# Substitutions in a minibinder against a DUF2531 family protein

The target was a DUF2531 family protein from Stenotrophomonas koreensis.

Target sequence: MGMIGSWLLLAAVAAADTQWQPPPAELRGVWFQQDPEQLQCQRLLQARDPWEHEGSVLIGALWIDDRVLHNWADYGEGDIHQVVRSVQVSPTQWQLEVSVGIDTLPDLEQDSSFPLWLSLADGVLVWHEQTGQRYTRAWQRCSDLPPRPDGN

Starting minibinder sequence: MSLVAYYNKLYKAYGRKNPEVKRRFAGFLEVQIKEIEEVLKNGDAPSPAARDFLERRLDRYRILLAKLRGEIAADEAQ

Structure prediction before any mutation:
């Protein structure tokens, strides 16, 4: 019993320190910014296959799934965030700690984390962070996640 | 894989063992920063969303470059 109990405590500490957490389920989906030139959601919704042309209809999207928060760029690149810790502080507000990878997944041990505040109201997600300068952007929900292509 | 992701991967795998990896990455970031600055200065971003992305990317590159320069200076002091 002591060996098993000690292993469980060690495993719980290791999991808390060394594993990514899924992004909040309520936020999962494809989002676009509210800029007046944003016809991007319409192009995504009308696309027969959103993965054609290396996902060009997703450029500029915020993609949130069970692994990443991905500000989508050319060729599926961009800023890819993974969650270190997640606390829901109200029905519409989350305080996250995230690491970001530039055009790739972040590294849990080598990439530092920073606070990310998310709030959701009336289909609008407000993304707020302060890693250097303050950054606040509003995102509108466009769609559920399209099925990923096999092996990608 | 983008060149910045490639350099970052090399830095994470070999940066402590091979200081030249840090210097090459820093040089690459200097070029990328200058190119982004030129696009933003000239108003050449194709949309407001693209401009916002470039401004965010520029901030991230400047932070990373400062980190690399500090490490390079520390290596050369050893």
């Amino acid at each position: 019993m002591g060996m098993i109990g000690s292993w469980l405590l060690l495993a719980a500490v290791a999991a808390a320190d060394t594993q990514w957490q899924p992004p909040p389920a309520e936020l999962r989906g494809v989002w676009f910014q509210q800029d007046p030139e944003q016809l991007q959601c319409q192009r995504l919704l009308q696309a027969r296959d959103p993965w054609e042309h290396e996902g060009s209809v997703l450029i500029g999207a915020l993609w949130i799934d069970d692994r990443v928060l991905h500000n989508w760029a050319d060729y599926g690149e961009g800023d890819i965030h993974q969650v270190v810790r997640s606390v829901q502080v109200s029905p519409t507000q989350w305080q996250l700690e995230v690491s970001v990878g530039i055009d790739t997944l972040p590294d849990l041990e080598q990439d530092s984390s920073f606070p990310l505040w998310l709030s959701l109201a009336d289909g609008v997600l407000v993304w707020h962070e302060q890693t250097g300068q303050r950054y606040t952007r509003a995102w509108q929900r466009c769609s559920d996640l399209p099925p990923r292509p096999d092996g990608n | 894989m983008s060149l910045v992701a490639y350099y970052n991967k090399l830095y994470k795998a070999y940066g402590r063992k091979n200081p030249e990896v840090k210097r090459r990455f820093a040089g690459f970031l200097e070029v990328q920063i200058k190119e982004i600055e030129e696009v933003l200065k000239n108003g050449d971003a194709p949309s407001p969303a693209a401009r916002d992305f470039l401004e965010r990317r520029l901030d991230r590159y400047r932070i990373l470059l400062a980190k690399l320069r500090g490490e390079i200076a520390a290596d050369e002091a050893q």

All structures and binding outcomes described here were computed, not measured.

1. With the starting design as the baseline, changing binder proline 48 to histidine raised the predicted affinity for the target. This position lay in helix 3, and neither residue held a steady contact with the target, so the contacts did not explain the gain. Proline restricts the backbone, and replacing it may have let this part of the helix settle differently, but that is only an inference. The variant became the current lead, and His48 was carried forward.

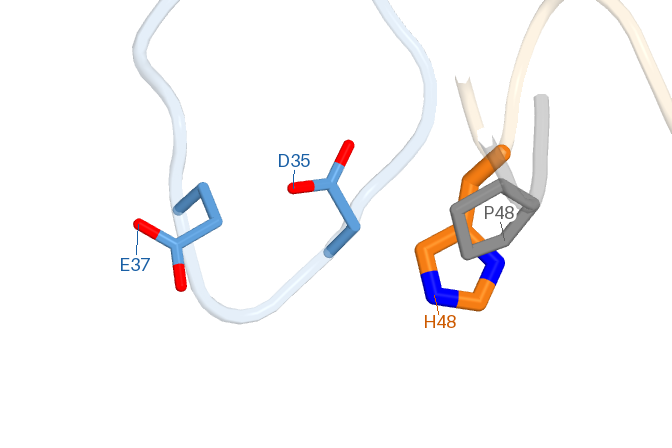
Proline 48 to histidine near target Asp35 and Glu37, with the old side chain in gray, the new one in orange and the target's residues in blue. The close-ups each come from a single predicted structure, whose polar contacts are dashed; some don't hold up in repeat predictions, and the text doesn't count them.

2. The binder was next modified by changing serine 2 to threonine, and its predicted affinity fell far below that of the current lead. Ser2, in a loop at the start of the chain, hydrogen-bonded to target Asp103 and rested against it. Threonine kept both interactions, but nearby binder Val4 lost its contact with target Ile102. The extra methyl group of threonine branches close to the backbone and may have nudged the start of helix 1 out of place. Serine was retained.

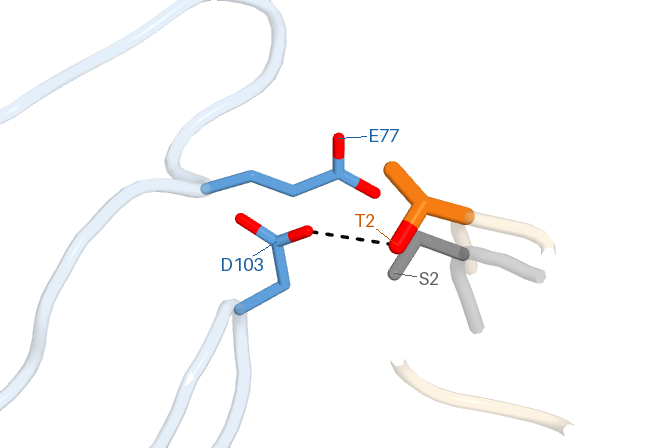
Serine 2 to threonine, shown with target Glu77 and Asp103.

3. The modelled affinity conferred by changing phenylalanine 53 to tyrosine trailed that of the current lead. Both rings, projecting from helix 3, lay against target Ala73 and Gly78. Farther along the helix, however, binder Asp59 lost a hydrogen bond to the backbone of target Gln133. Tyrosine adds a polar hydroxyl, which is costly to bury without a partner, and accommodating the longer side chain may have shifted the helix. The substitution was dropped.

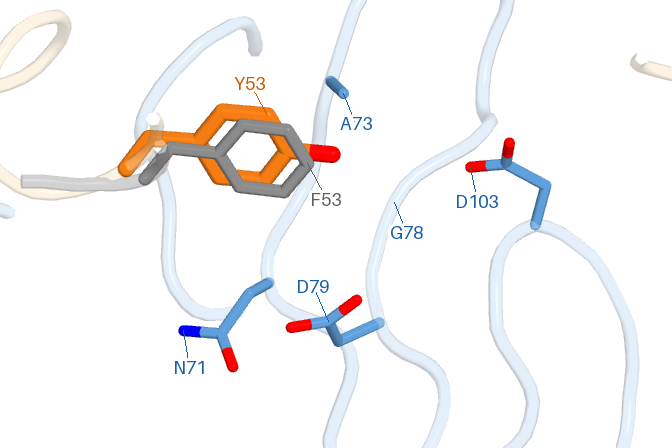
Phenylalanine 53 to tyrosine, with target residues including Asn71, Ala73 and Gly78.

4. Relative to the current lead, changing alanine 50 to arginine made the predicted interaction with the target stronger. The short alanine in helix 3 had no stable partner, whereas arginine reached target Asp74 and formed a salt bridge, a close pairing of opposite charges. Binder His48 also came into contact with target Asp35. The likeliest source of the gain was that a long, positive side chain could engage an acidic group beyond the reach of alanine. Arg50 joined His48 in the new lead.

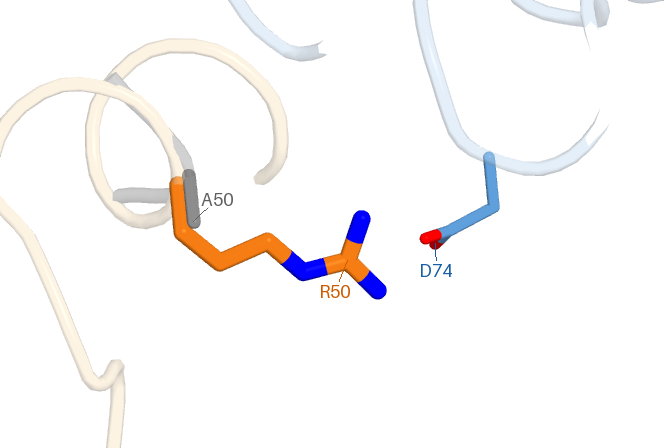
Alanine 50 to arginine, shown with target Asp74.

5. Here is what changing aspartate 52 to methionine did to the binder: it sharply lowered computed affinity compared with the current lead. From helix 3, Asp52 had hydrogen-bonded to target Gln33 and Tyr135, formed a salt bridge with target Arg137, and nestled against both Tyr135 and Arg137. Methionine merely lay against Gln33. Binder Asp59 also lost its contacts with target Gly132 and Gln133, including the backbone hydrogen bond. A neutral, largely nonpolar side chain apparently could not stand in for a carboxylate in this polar network, and Asp52 stayed.

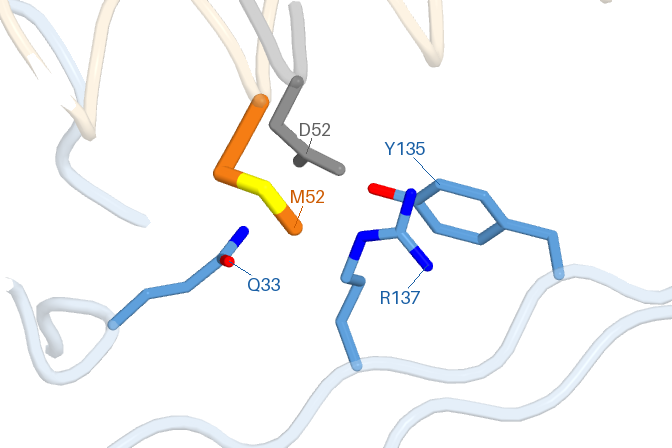
Aspartate 52 to methionine, surrounded by target Gln33, Tyr135 and Arg137.

6. For alanine 49 to tyrosine, the prediction was essentially unaltered binding compared with the current lead. Ala49, in helix 3, only grazed target Asp35, Gln40 and Gly60. The tyrosine ring settled against target Ile59 and Gly60, and binder Ala5 picked up a contact with target Thr104. These additions brought no clear benefit, perhaps because the cost of fitting a large ring offset them. A fuller-looking interface need not be a better one, and the lead kept alanine.

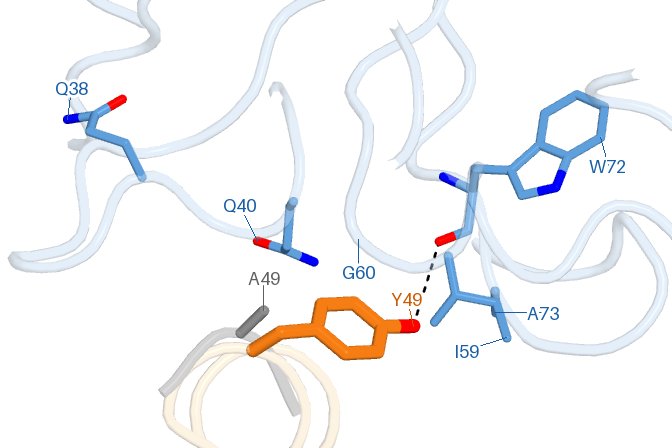
Alanine 49 to tyrosine, with target residues including Gln40, Ile59 and Gly60.

7. With the current lead as the baseline, changing phenylalanine 53 to leucine raised the expected affinity. Leucine still touched target Ala73 but no longer reached Gly78. Elsewhere, binder Arg50 gained a contact with target Ile59, while binder Asp52 stopped packing against target Arg137, although their salt bridge remained. Together with the poorer showing of tyrosine, this suggested that space here was limited and that a smaller hydrophobic side chain let helix 3 sit more comfortably. Leu53 was carried forward with His48 and Arg50.

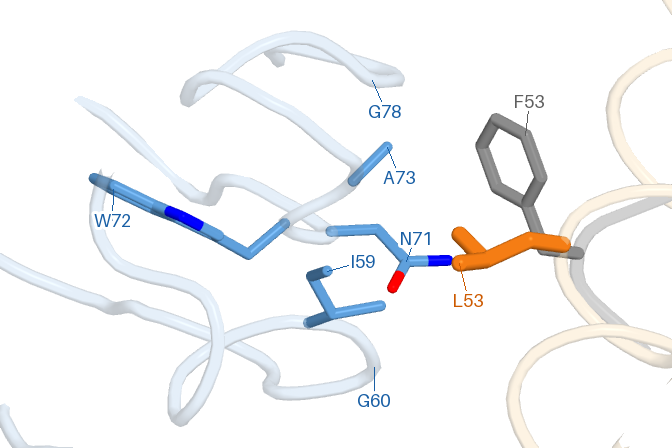
Phenylalanine 53 to leucine, with target residues including Ile59, Ala73 and Gly78.

8. The next modification was leucine 64 to valine, and predicted affinity dropped steeply from that of the current lead. Leu64, in helix 3, made only glancing contact with target Ile102, yet the valine variant could not be placed on the target with any confidence. So slight a contact did not account for so large a loss. Valine is shorter than leucine and less favorable in a helix, so it may have disturbed the binder's own structure. Leucine remained in place.

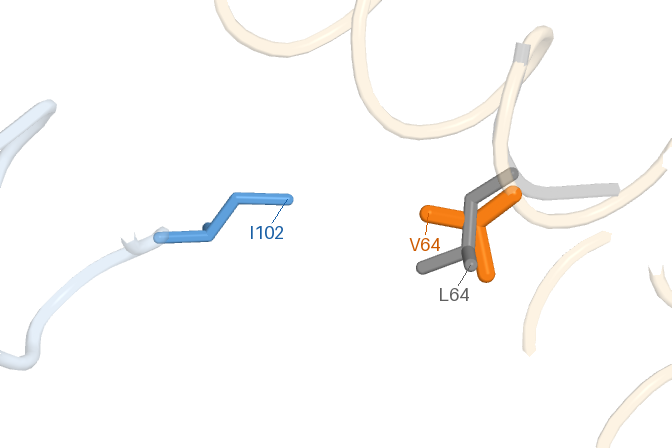
Leucine 64 to valine near target Ile102, with the variant laid onto the earlier design's pose.

9. The computed affinity conferred by changing alanine 49 to serine roughly equalled that of the current lead. Alanine had just brushed target Gln40 and Gly60, and the serine hydroxyl added a hydrogen bond to Gln40. Such a bond often replaces bonds to water, which could explain why it brought little net gain. With serine and tyrosine both making little difference, position 49 appeared tolerant, and alanine was again kept.

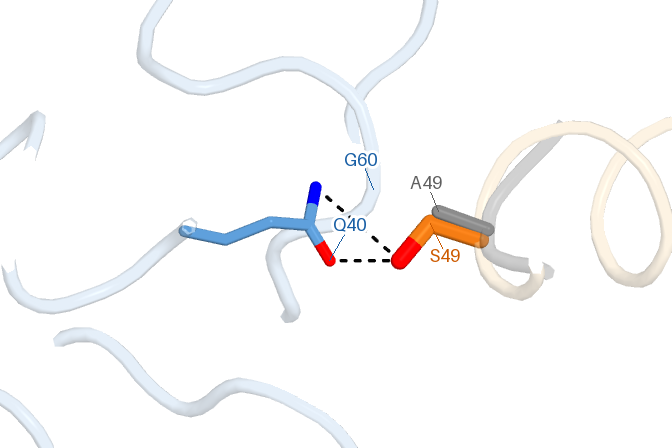
Alanine 49 to serine, shown with target Gln40 and Gly60.

10. Relative to the current lead, changing lysine 12 to asparagine made the modelled interaction far weaker. Lys12 extended from helix 1 to lie along target Gln110 and form a salt bridge with target Asp111. No reliable complex emerged for the variant, so its contacts could not be read. Asparagine is polar but shorter and uncharged, making loss of the salt bridge a plausible cause. The variant was set aside.

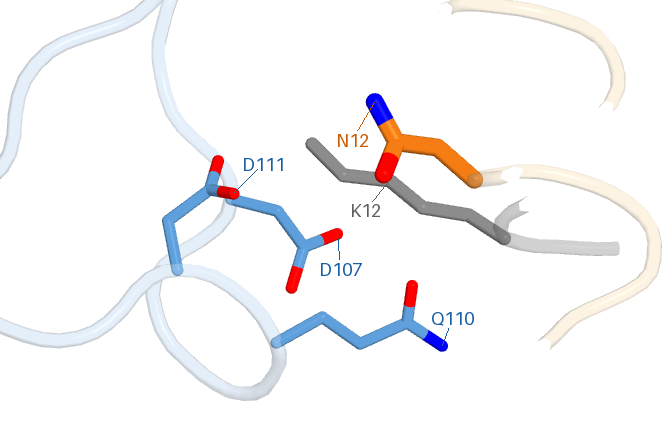
Lysine 12 to asparagine, overlaid on the earlier design's pose beside target Asp107, Gln110 and Asp111.

11. Here is what changing lysine 12 to glutamate did in the prediction: it left affinity far below that of the current lead. The binder's position on the target was again uncertain. In the lead's arrangement, glutamate would put a negative charge where lysine had paired with target Asp111, with target Asp107 also nearby. Repulsion may have contributed, although the asparagine result suggested that losing lysine was damaging even without a reversal of charge. Lys12 was kept.

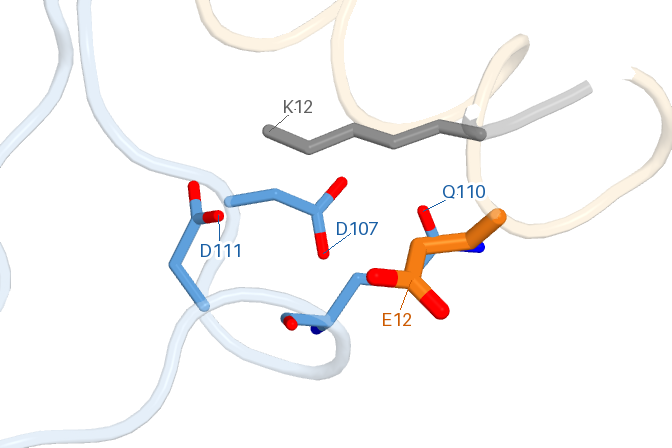
Lysine 12 to glutamate, superimposed on the earlier design's pose with target Asp107, Gln110 and Asp111.

12. For lysine 12 to tryptophan, the model returned severely impaired binding compared with the current lead. It found no trustworthy bound arrangement in which to look for replacements for the contacts with target Gln110 and Asp111. Tryptophan offers a broad surface for packing but no positive charge. Since small polar, acidic and aromatic replacements had all fared badly, the simplest inference was that this acidic target loop favored a long, positive side chain. The lead was unchanged.

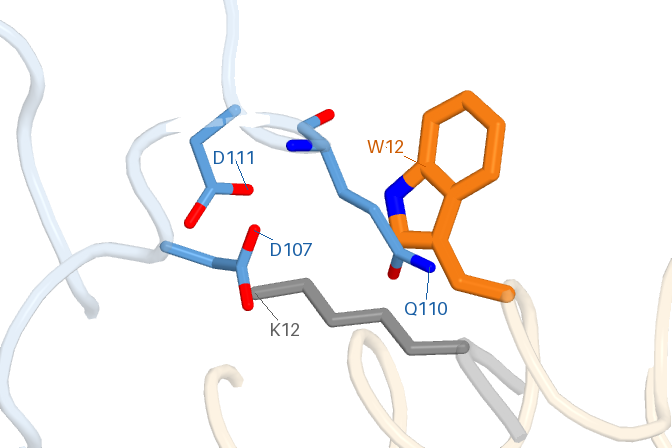
Lysine 12 to tryptophan, placed on the earlier design's pose next to target Asp107, Gln110 and Asp111.

13. Taking the current lead as the baseline, changing isoleucine 63 to leucine kept predicted affinity at about the same level. Both side chains, in helix 3, rested on target Thr131 and Gly132. They are hydrophobic isomers that differ in where they branch, and this patch of target loop seemed indifferent to the distinction. Isoleucine was retained.

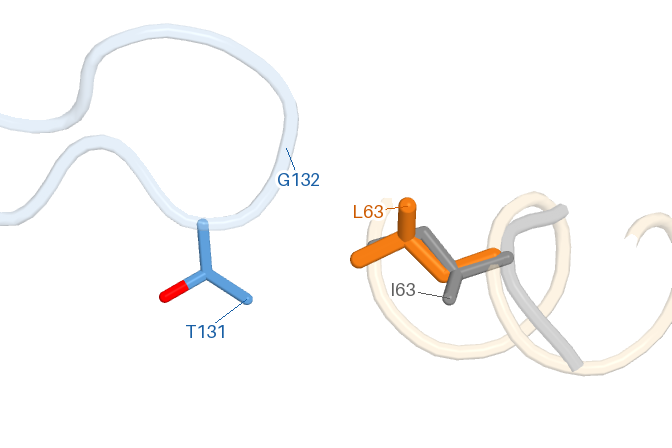
Isoleucine 63 to leucine, shown with target Thr131 and Gly132.

14. The binder was modified once more by changing serine 2 to threonine, now in a lead that also carried Arg50 and Leu53, and its expected affinity fell sharply. As before, threonine preserved the hydrogen bond and packing with target Asp103, while binder Val4 lost touch with target Ile102. Seeing the same pattern in a second background supported the idea that the added methyl group disturbed neighboring packing. Ser2 stayed.

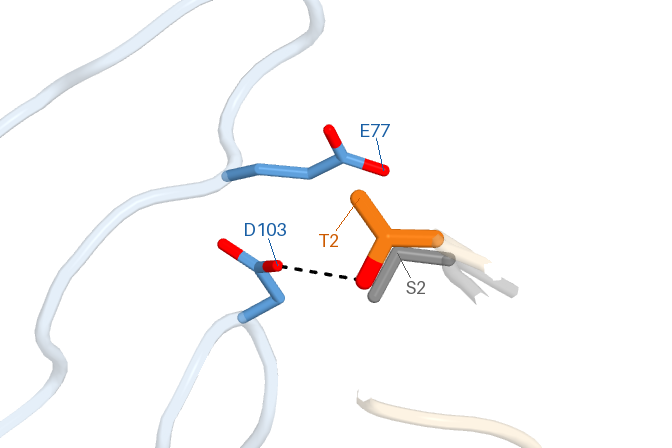
Serine 2 to threonine, drawn beside target Glu77 and Asp103.

15. The predicted affinity conferred by changing arginine 56 to lysine trailed that of the current lead by a wide margin. Arg56, in helix 3, formed a salt bridge with target Glu129 and lay against target Tyr135, whereas the lysine variant yielded no dependable binding mode. Lysine keeps the charge but has less reach and lacks the flat guanidinium group, which can donate several hydrogen bonds and rest on an aromatic ring. Positive charge alone therefore seemed insufficient, and arginine was kept.

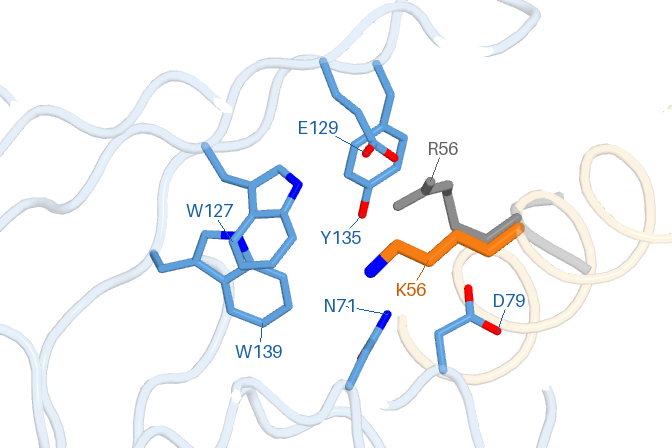
Arginine 56 to lysine, laid onto the earlier design's pose among target residues including Trp127, Glu129 and Tyr135.

16. Relative to the current lead, changing arginine 56 to tyrosine made the computed interaction much weaker. The complex was too uncertain for new contacts to be assigned. A tyrosine ring might in principle pack against target Tyr135, but it cannot form a salt bridge with target Glu129. Read alongside the lysine result, this suggested that the site needed both the charge and the shape of arginine. The substitution was discarded.

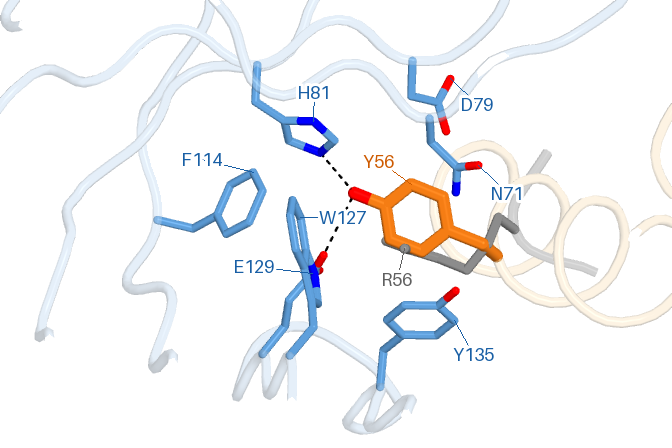
Arginine 56 to tyrosine, with target residues including Asp79, Trp127, Glu129 and Tyr135.

The best design overall was variant 7, which combined proline 48 to histidine, alanine 50 to arginine and phenylalanine 53 to leucine. It was predicted to bind far better than the starting design, and its interface was modelled with confidence.

Final sequence: MSLVAYYNKLYKAYGRKNPEVKRRFAGFLEVQIKEIEEVLKNGDAPSHARRDLLERRLDRYRILLAKLRGEIAADEAQ

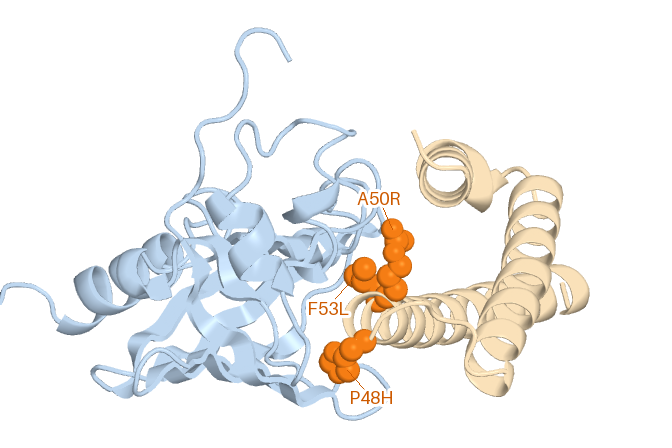
The whole final complex, with the target in pale blue, the binder in pale orange and the side chains that differ from the start as orange spheres.

Taken together, the predictions favored a binder that met this target's acidic residues with long, positive side chains. Binder Lys12 paired with target Asp111 and binder Arg56 with target Glu129, and neither tolerated any replacement tried. Arg50 extended the pattern to target Asp74. Binder Arg57 bridged to target Asp79 and Asp103, and binder Arg60 to target Asp79 and Glu129, though neither position was varied. Around target Arg137 the charges were reversed, with the binder supplying Glu55, also untested, and Asp52, whose carboxylate additionally engaged target Gln33 and Tyr135.

For packing, the predictions favored leucine over an aromatic ring at binder position 53, against target Ala73, and accepted either isoleucine or leucine at 63. Binder Val4 and Tyr61 supplied hydrophobic contact with target Ile102. Histidine was preferred to proline at 48 and touched target Gln33 in the final model, while position 49 accepted alanine, serine or tyrosine. The changes to avoid, on these predictions, were removing the charge at 12 or 52, replacing arginine at 56 even with lysine, introducing tyrosine at 53, and exchanging Ser2 or Leu64 for the deceptively similar threonine or valine.